A lysine projects from the helical face of this target and meets a cluster of nanobody aspartates and a tyrosine. The target is an LprI-like N-terminal domain-containing protein of the lysozyme inhibitor family, from Candidatus Accumulibacter. All structures and outcomes here are computed predictions, and none was measured at the bench.

Target: MIGINGNALAPMVALIAICWLGIQENAWAANQDCTQAVSSAEMLTCANQRYEAADAELNRIYQQLASQLPQQRRGQLKAAQKAWIVFRDQNAAFVAGAAEGGTQYPILQVSELAEMTEQRTQQLQAHIQ

Starting nanobody: QVQLVQSGGGLVQAGGSLRLSCAASVRLSDIQDIGWYRQAPGKQRELVADILSSGSTDYADSGKGRFTISRDNAKNTVYLQMNRLKPEDTAVYYCHALIFGPSGGEAWGQGTQVTVSS

Predicted complex (target, then binder):
């Protein structure tokens, strides 16, 4: 089982240690540390962190692409994005339905949201000049 | 769910000006695209103007040069300044937002009537 949040980050400024660091142990919440989550709460936290990062990157790429497009193409992109959001949410609920009623439901749902969001970013990046 | 509350609008003579406001229940930085559409009787709803969270704006040809979209992040409010209004601008104006993240999707304001008399 994966996921984690315990994302004890740490603020890069706090000193508790420390130092320097933009210390990526705090970014353990980043992908590398999720393999050590053992509880459902840790796994959900990790999934949420993955989704938050994916969502922020999609937004960045969408903004970059939309700002470069002429009006008609920007309208087409917006229409596609609206449809994709509906699909994303319904698909994630379908995937999570395999664990209905259990602590895995939100973990599966958020993990699917993250994966779909990462894939959408790749689709949009292909159109950036 | 994001709520969009509109204000402004009303009756104005041709050549006049109006400013529409749209207050969002969340920070504008969390809204990826916000702007206005309008719908005249018997016509399809059409884009008037929008602004991306990056600040990039887009204007439909019908209002380009006369309309200006702007935002005030501190008030979570987007404005549409409409100048040199024409009878053809008569429509119900709707604020619209597109949000990506959790509970995302479209949000629409309640609509406000703009009537431009000749």
């Amino acid at each position: 089982m994966i996921g984690i949040n315990g994302n004890a980050l740490a603020p890069m400024v706090a000193l508790i240690a420390i130092c320097w660091l933009g210390i990526q142990e705090n970014a353990w919440a980043a992908n590398q540390d999720c393999t050590q989550a053992v509880s459902s709460a840790e796994m959900l936290t990790c999934a949420n962190q993955r989704y938050e990062a994916a969502d922020a990157e999609l937004n960045r790429i969408y903004q970059q692409l939309a700002s470069q497009l002429p009006q008609q193409r920007r309208g087409q992109l917006k229409a596609a994005q609206k449809a994709w959001i509906v699909f994303r949410d319904q698909n994630a609920a379908f995937v999570a339905g395999a664990a209905e009623g259990g602590t895995q439901y939100p973990i599966l749902q958020v993990s699917e949201l993250a994966e779909m969001t990462e894939q959408r970013t790749q689709q949009l990046q292909a159109h950036i000049q | 769910q994001v709520q969009l509350v509109q204000s402004g609008g009303g009756l104005v003579q041709a050549g006049g000006s109006l400013r529409l406001s749209c207050a969002a229940s969340v920070r504008l930085s969390d809204i990826q695209d916000i702007g206005w559409y309008r719908q005249a009787p018997g016509k399809q709803r059409e884009l008037v103007a929008d602004i991306l969270s990056s600040g990039s704006t887009d204007y439909a040809d019908s209002g380009k040069g006369r309309f200006t979209i702007s935002r005030d992040n501190a008030k979570n409010t987007v404005y549409l300044q409409m100048n040199r209004l024409k009878p053809e601008d008569t429509a119900v104006y709707y604020c619209h937002a597109l949000i990506f993240g959790p509970s995302g999707g479209e949000a629409w304001g309640q609509g406000t009537q703009v009537t431009v008399s000749s």

Numbering runs sequentially along each chain, without an antibody scheme. The lysine is the target's Lys78. Nearby, the binder's CDR2 lies against target Gln63, Gln71 and Arg74, while CDR3 reaches from Lys82 to Tyr51. Every change is made in the binder and compared with the parent, the best design so far.

## Round 1: Q32N/S54G

Gln32 in CDR1 rests against target Asn59 and hydrogen-bonds to Gln63 through the backbone. Ser54 in CDR2 both touches and hydrogen-bonds to Gln63.

Predicted binding is stronger, and this becomes the parent. Asn32 and binder Ser53 now hydrogen-bond to Asn59, while Gly54 keeps the backbone bond to Gln63. Some contacts with target Gln63 and Ala66 disappear, but the smaller residues may seat the loops better. Neither change can be credited alone.

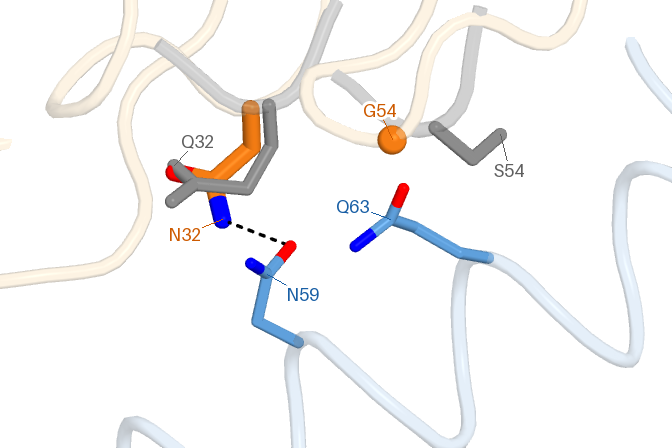
Q32N/S54G beside target Asn59 and Gln63, with old side chains gray, new ones orange and target residues blue. Each close-up shows one of several predicted models, with close polar atoms joined by dashes; the text follows the consensus of the predictions, so the two can differ.

## Round 2: S56Y

Ser56 in CDR2 hydrogen-bonds to target Arg74.

Predicted binding is about the same, so the parent stays. Tyr56 keeps that bond and lies against target Ser67 and Arg74. Binder Asp58 gains a salt bridge to Arg74 while Leu52 loses contact with it, so gains and losses may cancel.

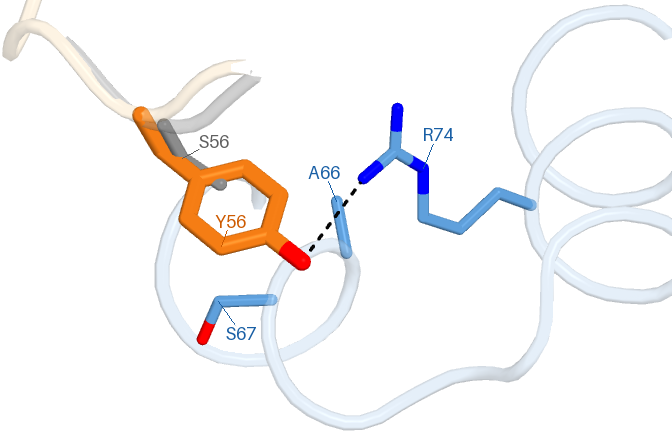
S56Y with target Ala66, Ser67 and Arg74.

## Round 3: N32T/D50A/T57W

Asn32 hydrogen-bonds to target Asn59. In CDR2, Asp50 forms salt bridges with Arg74 and Lys78, and Thr57 only grazes Arg74.

The predicted effect is negative, and the changes are dropped. Thr32 keeps its bond and reaches target Tyr62, but Ala50 hardly meets Lys78 and Trp57 finds no lasting partner. Removing an acid beside two positive charges is a plausible cause, though it is not tested alone.

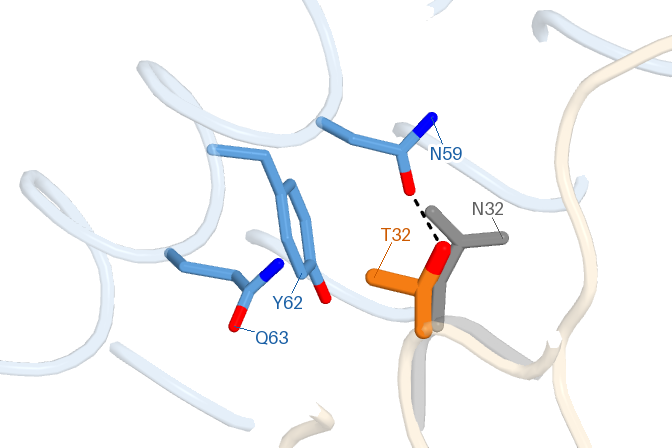
N32T with target Asn59, Tyr62 and Gln63.

## Round 4: G54L/L98Y/G104I

Gly54 makes a backbone bond to target Gln63. In CDR3, Leu98 sits against Lys82 and Ile85, and Gly104 brushes Ile85.

The variant is predicted to bind much more weakly and is discarded. It has no reliable placement on the target, so contacts cannot explain the loss. Each change adds bulk, which could crowd the interface or distort a loop.

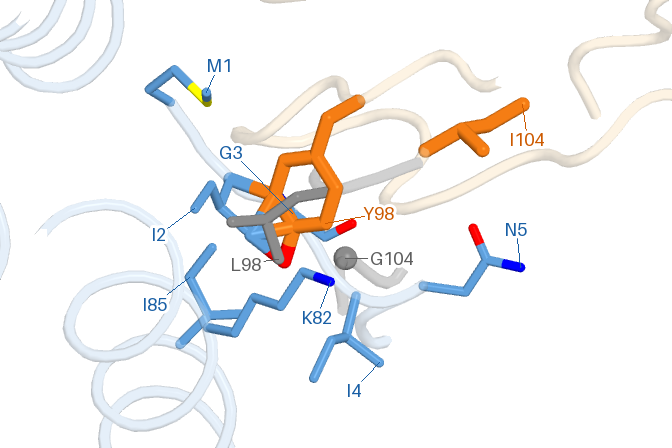
L98Y/G104I with target Met1 through Asn5, Lys82 and Ile85.

## Round 5: D50E/S56Y

Asp50 pairs with target Arg74 and Lys78, and Ser56 hydrogen-bonds to Arg74.

The predicted effect is neutral, and the parent is retained. Glu50 preserves both salt bridges, and Tyr56 behaves as before. Since S56Y alone is also neutral, position 50 appears to tolerate a longer acid.

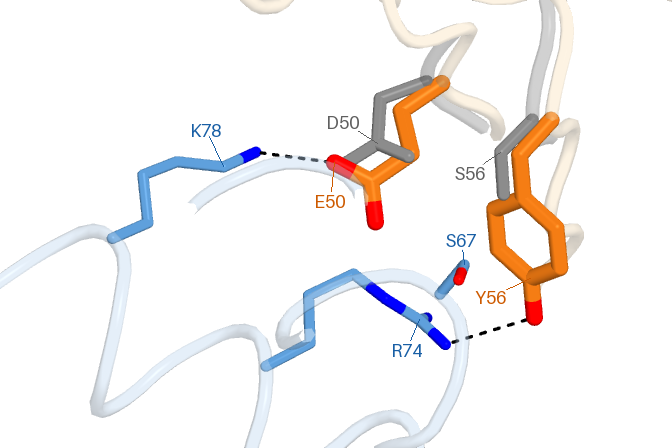
D50E/S56Y with target Ser67, Arg74 and Lys78.

## Round 6: S53N

Ser53 in CDR2 hydrogen-bonds to target Asn59 and Gln63.

Predicted binding hardly moves, and serine stays. Asn53 only skims those residues, which suggests that the serine's bonds contribute little net strength.

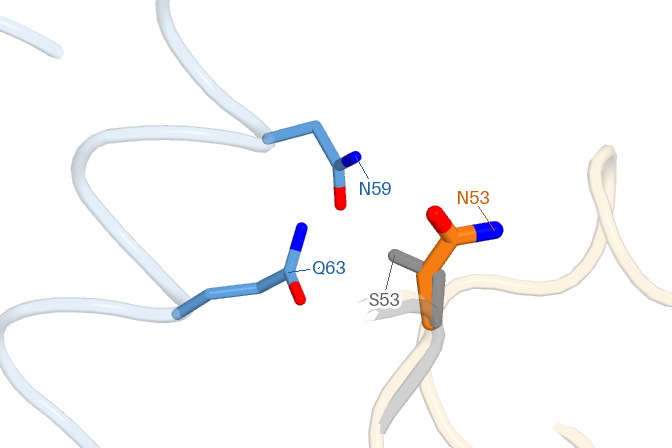
S53N with target Asn59 and Gln63, the old binder laid onto the new pose.

## Round 7: I99R

Ile99 in CDR3 makes only glancing contact with target Ile85.

The change leaves predicted binding essentially as it was and is not kept. Arg99 is just as peripheral, so its charge probably has little to interact with.

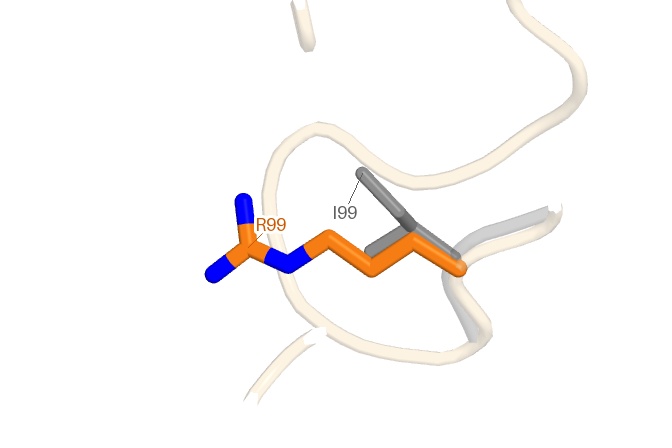
I99R, with no target residue close enough to draw.

## Round 8: D33Y/D50R/Y59N

Asp33 in CDR1 lies against target Lys78 and forms a salt bridge with it. Asp50 pairs with Arg74 and Lys78, and Tyr59 in CDR2 makes a backbone bond to Gln71.

This combination is predicted to weaken binding sharply, so the parent stands. No dependable pose emerges. Removing both acids and placing an arginine beside a positive patch probably turns attraction into repulsion, though Y59N may contribute too.

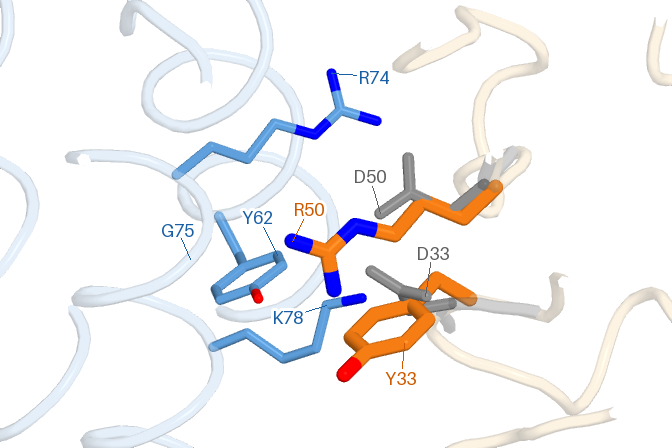
D50R/D33Y laid onto the parent's pose, with target Tyr62, Arg74, Gly75 and Lys78.

## Round 9: P102Y

Pro102 in CDR3 rests on target Tyr51.

The variant is predicted to bind more tightly and becomes the parent. Tyr102 contacts target Tyr51, Asp89 and Leu113, hydrogen-bonds to Gln109 and adds a backbone bond to Tyr51. A large ring with a polar tip seems to suit this partly hydrophobic, partly polar surface, which proline does not span.

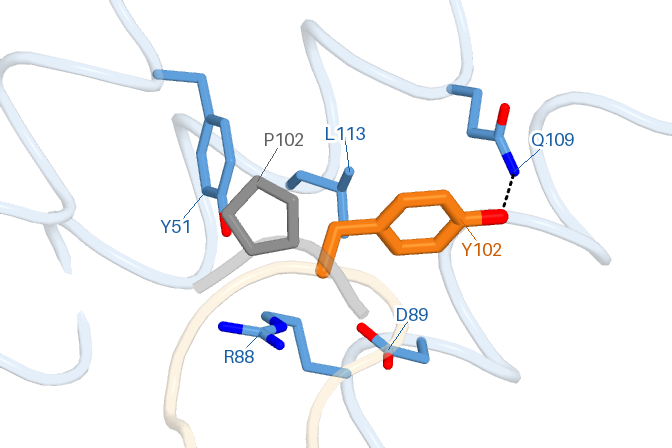
P102Y with target Tyr51, Arg88, Asp89, Gln109 and Leu113.

## Round 10: D58E/L98N

Asp58 in CDR2 lies against target Gln71 and Arg74, with a hydrogen bond to the first and a salt bridge to the second. Leu98 contacts Lys82 and Ile85.

Predicted binding is far weaker, and both changes are dropped. The model cannot place this binder with confidence. Asparagine may cover Ile85 poorly, or the longer glutamate may upset the polar contacts.

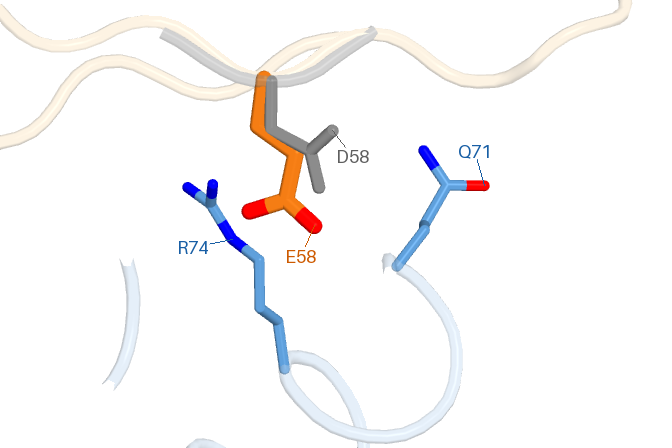
D58E laid onto the parent's pose, with target Gln71 and Arg74.

## Round 11: S29F/S56Y/S103G

Ser29 in CDR1 has no consistent target partner, and Ser56 in this parent is only just in reach of Arg74. Ser103 in CDR3 makes a backbone bond to target Asp89.

The predicted effect is positive, and all three changes carry forward. Tyr56 rests on target Ser67 and hydrogen-bonds to Arg74, Gly103 keeps the backbone bond, and Phe29 still lacks a partner. Tyrosine supplies the visible gain, but it was neutral on the earlier parent, so the credit remains unassigned.

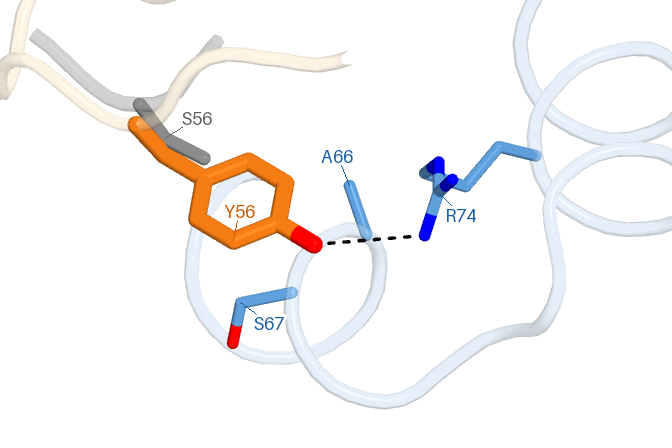
S56Y with target Ala66, Ser67 and Arg74.

## Round 12: G101I

Gly101 in CDR3 makes a backbone bond to target Arg88.

Predicted binding stays level, and glycine is kept. Ile101 contacts target Tyr51 and Asp55, but the Arg88 bond goes, along with the Gly103 bond to Asp89 and the Phe100 contact with Asn59. New packing apparently just offsets those losses.

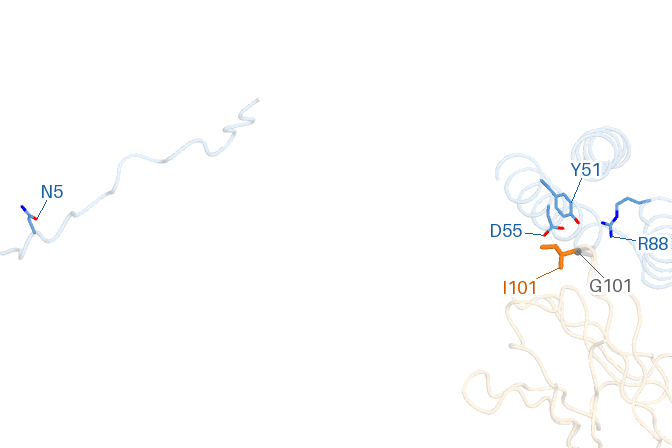
G101I with target Asn5, Tyr51, Asp55 and Arg88.

## Round 13: S53T/Y56F/L98Q

Ser53 hydrogen-bonds to target Asn59 and Gln63. Tyr56 touches Ser67 and bonds to Arg74, and Leu98 sits against Lys82 and Ile85.

The trio is predicted to bind far more weakly and is set aside. Thr53 loses its hydrogen bonds, Phe56 keeps only packing, and Gln98 scarcely reaches Lys82. Binder Phe100 and Gly101 also lose contacts. Because round 6 tolerates losing the Ser53 bonds, a loosened CDR3 after L98Q is a reasonable but unproven suspect.

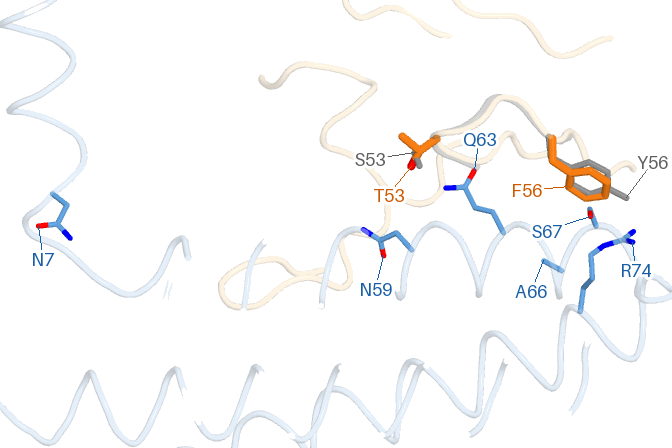
Y56F/S53T with target Asn7, Asn59, Gln63, Ala66, Ser67 and Arg74.

## Round 14: G54F/F100P

Gly54 bonds to target Gln63 through the backbone. Phe100 in CDR3 nestles among target Leu58, Asn59, Tyr62 and Gln81, with a backbone bond to Arg88.

The predicted effect is strongly negative, so the parent remains. The binder shifts, and although Phe54 reaches target Arg60 and Gln63, Pro100 retains only the backbone bond. Vacating the phenylalanine's site is a likely cost, and bulk at position 54 may add to it.

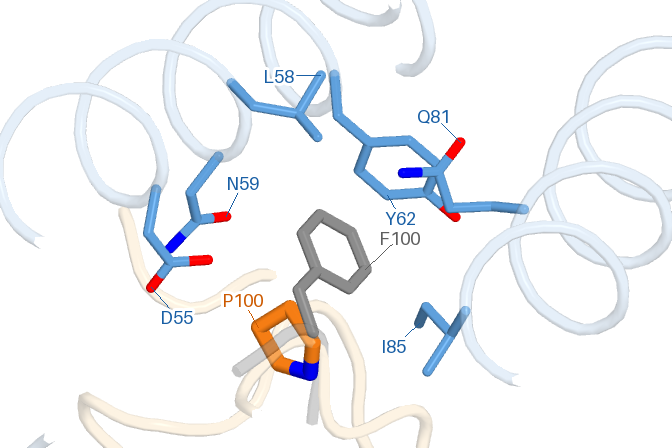
F100P with target Asp55, Leu58, Asn59, Tyr62, Gln81 and Ile85.

## Round 15: N32I/G54D/G103A

Asn32 hydrogen-bonds to target Asn59. Gly54 and Gly103 make backbone bonds to Gln63 and Asp89, respectively.

Predicted binding is much weaker, and nothing is kept. The binder settles differently, with Ile32 on target Tyr62, Asp54 still on Gln63 and Ala103 without a stable partner. Binder Gly101 gains backbone bonds while Phe100 loses its bond to Arg88. The lost bonds to Asn59 and Asp89 may matter, but the causes cannot be separated.

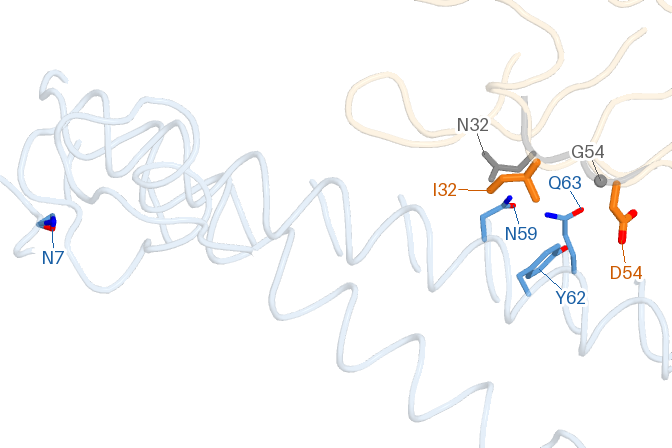
N32I/G54D with target Asn7, Asn59, Tyr62 and Gln63.

## Round 16: G55S/F100Y

Gly55 in CDR2 lightly brushes target Gln63. Phe100 sits among target Leu58, Asn59, Tyr62 and Gln81 and bonds to Arg88 through the backbone.

The pair is predicted to weaken binding greatly and is dropped. No convincing pose remains to inspect. The added hydroxyl may not fit the phenylalanine's site, or the CDR2 turn may need glycine's flexibility.

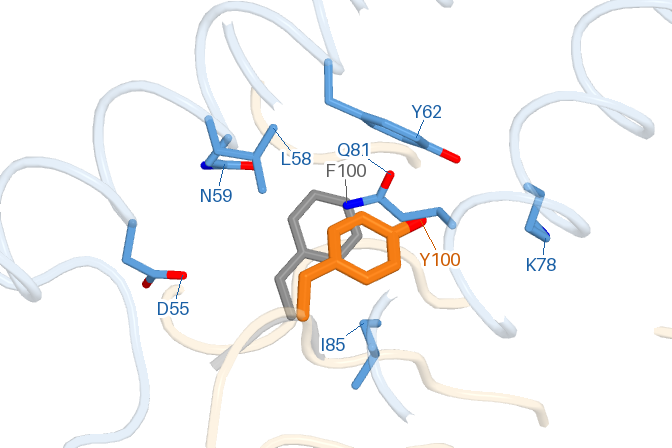
F100Y laid onto the parent's pose, with target Asp55, Leu58, Asn59, Tyr62, Lys78, Gln81 and Ile85.

## What the target wants

The best design comes from round 11 and carries S29F/Q32N/S54G/S56Y/P102Y/S103G. Its interface is modelled with confidence, and it is predicted to bind much more tightly than the start.

Final nanobody: QVQLVQSGGGLVQAGGSLRLSCAASVRLFDINDIGWYRQAPGKQRELVADILSGGYTDYADSGKGRFTISRDNAKNTVYLQMNRLKPEDTAVYYCHALIFGYGGGEAWGQGTQVTVSS

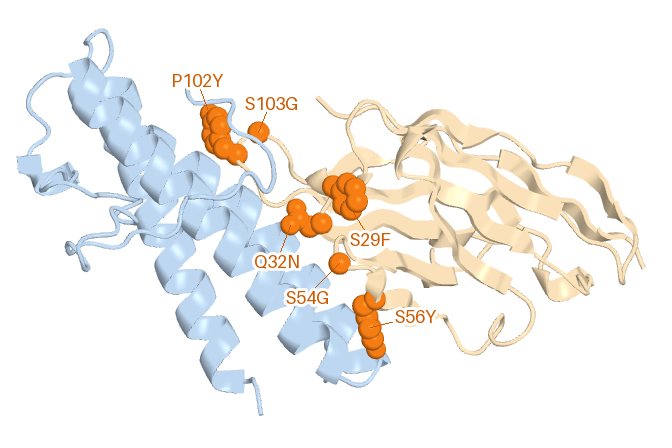
The final complex, with the target pale blue, the binder pale orange and side chains that differ from the start as orange spheres.

The predictions favor acids facing the target's positive residues: binder Asp33 and Asp50 at Lys78, Asp58 at Arg74, and Glu106 at Lys82. Glutamate also serves at position 50. In CDR3 they favor hydrophobic Leu98 against target Ile85, Phe100 against Leu58 and Tyr62, and Tyr102 reaching Tyr51, Gln109 and Leu113. That tyrosine is the only gain traced to a single change.

Near target Asn59 and Gln63, the favored binder residues are compact, namely Asn32 and Gly54. Positions 53, 56, 99 and 101 each accept a substitution with little predicted effect.

The predictions argue against removing or reversing the charge at binder position 50, enlarging Gly54, and replacing Leu98 or Phe100. Every variant with one of those changes is predicted to bind more weakly, though each also carries other changes, so these cautions remain inferences.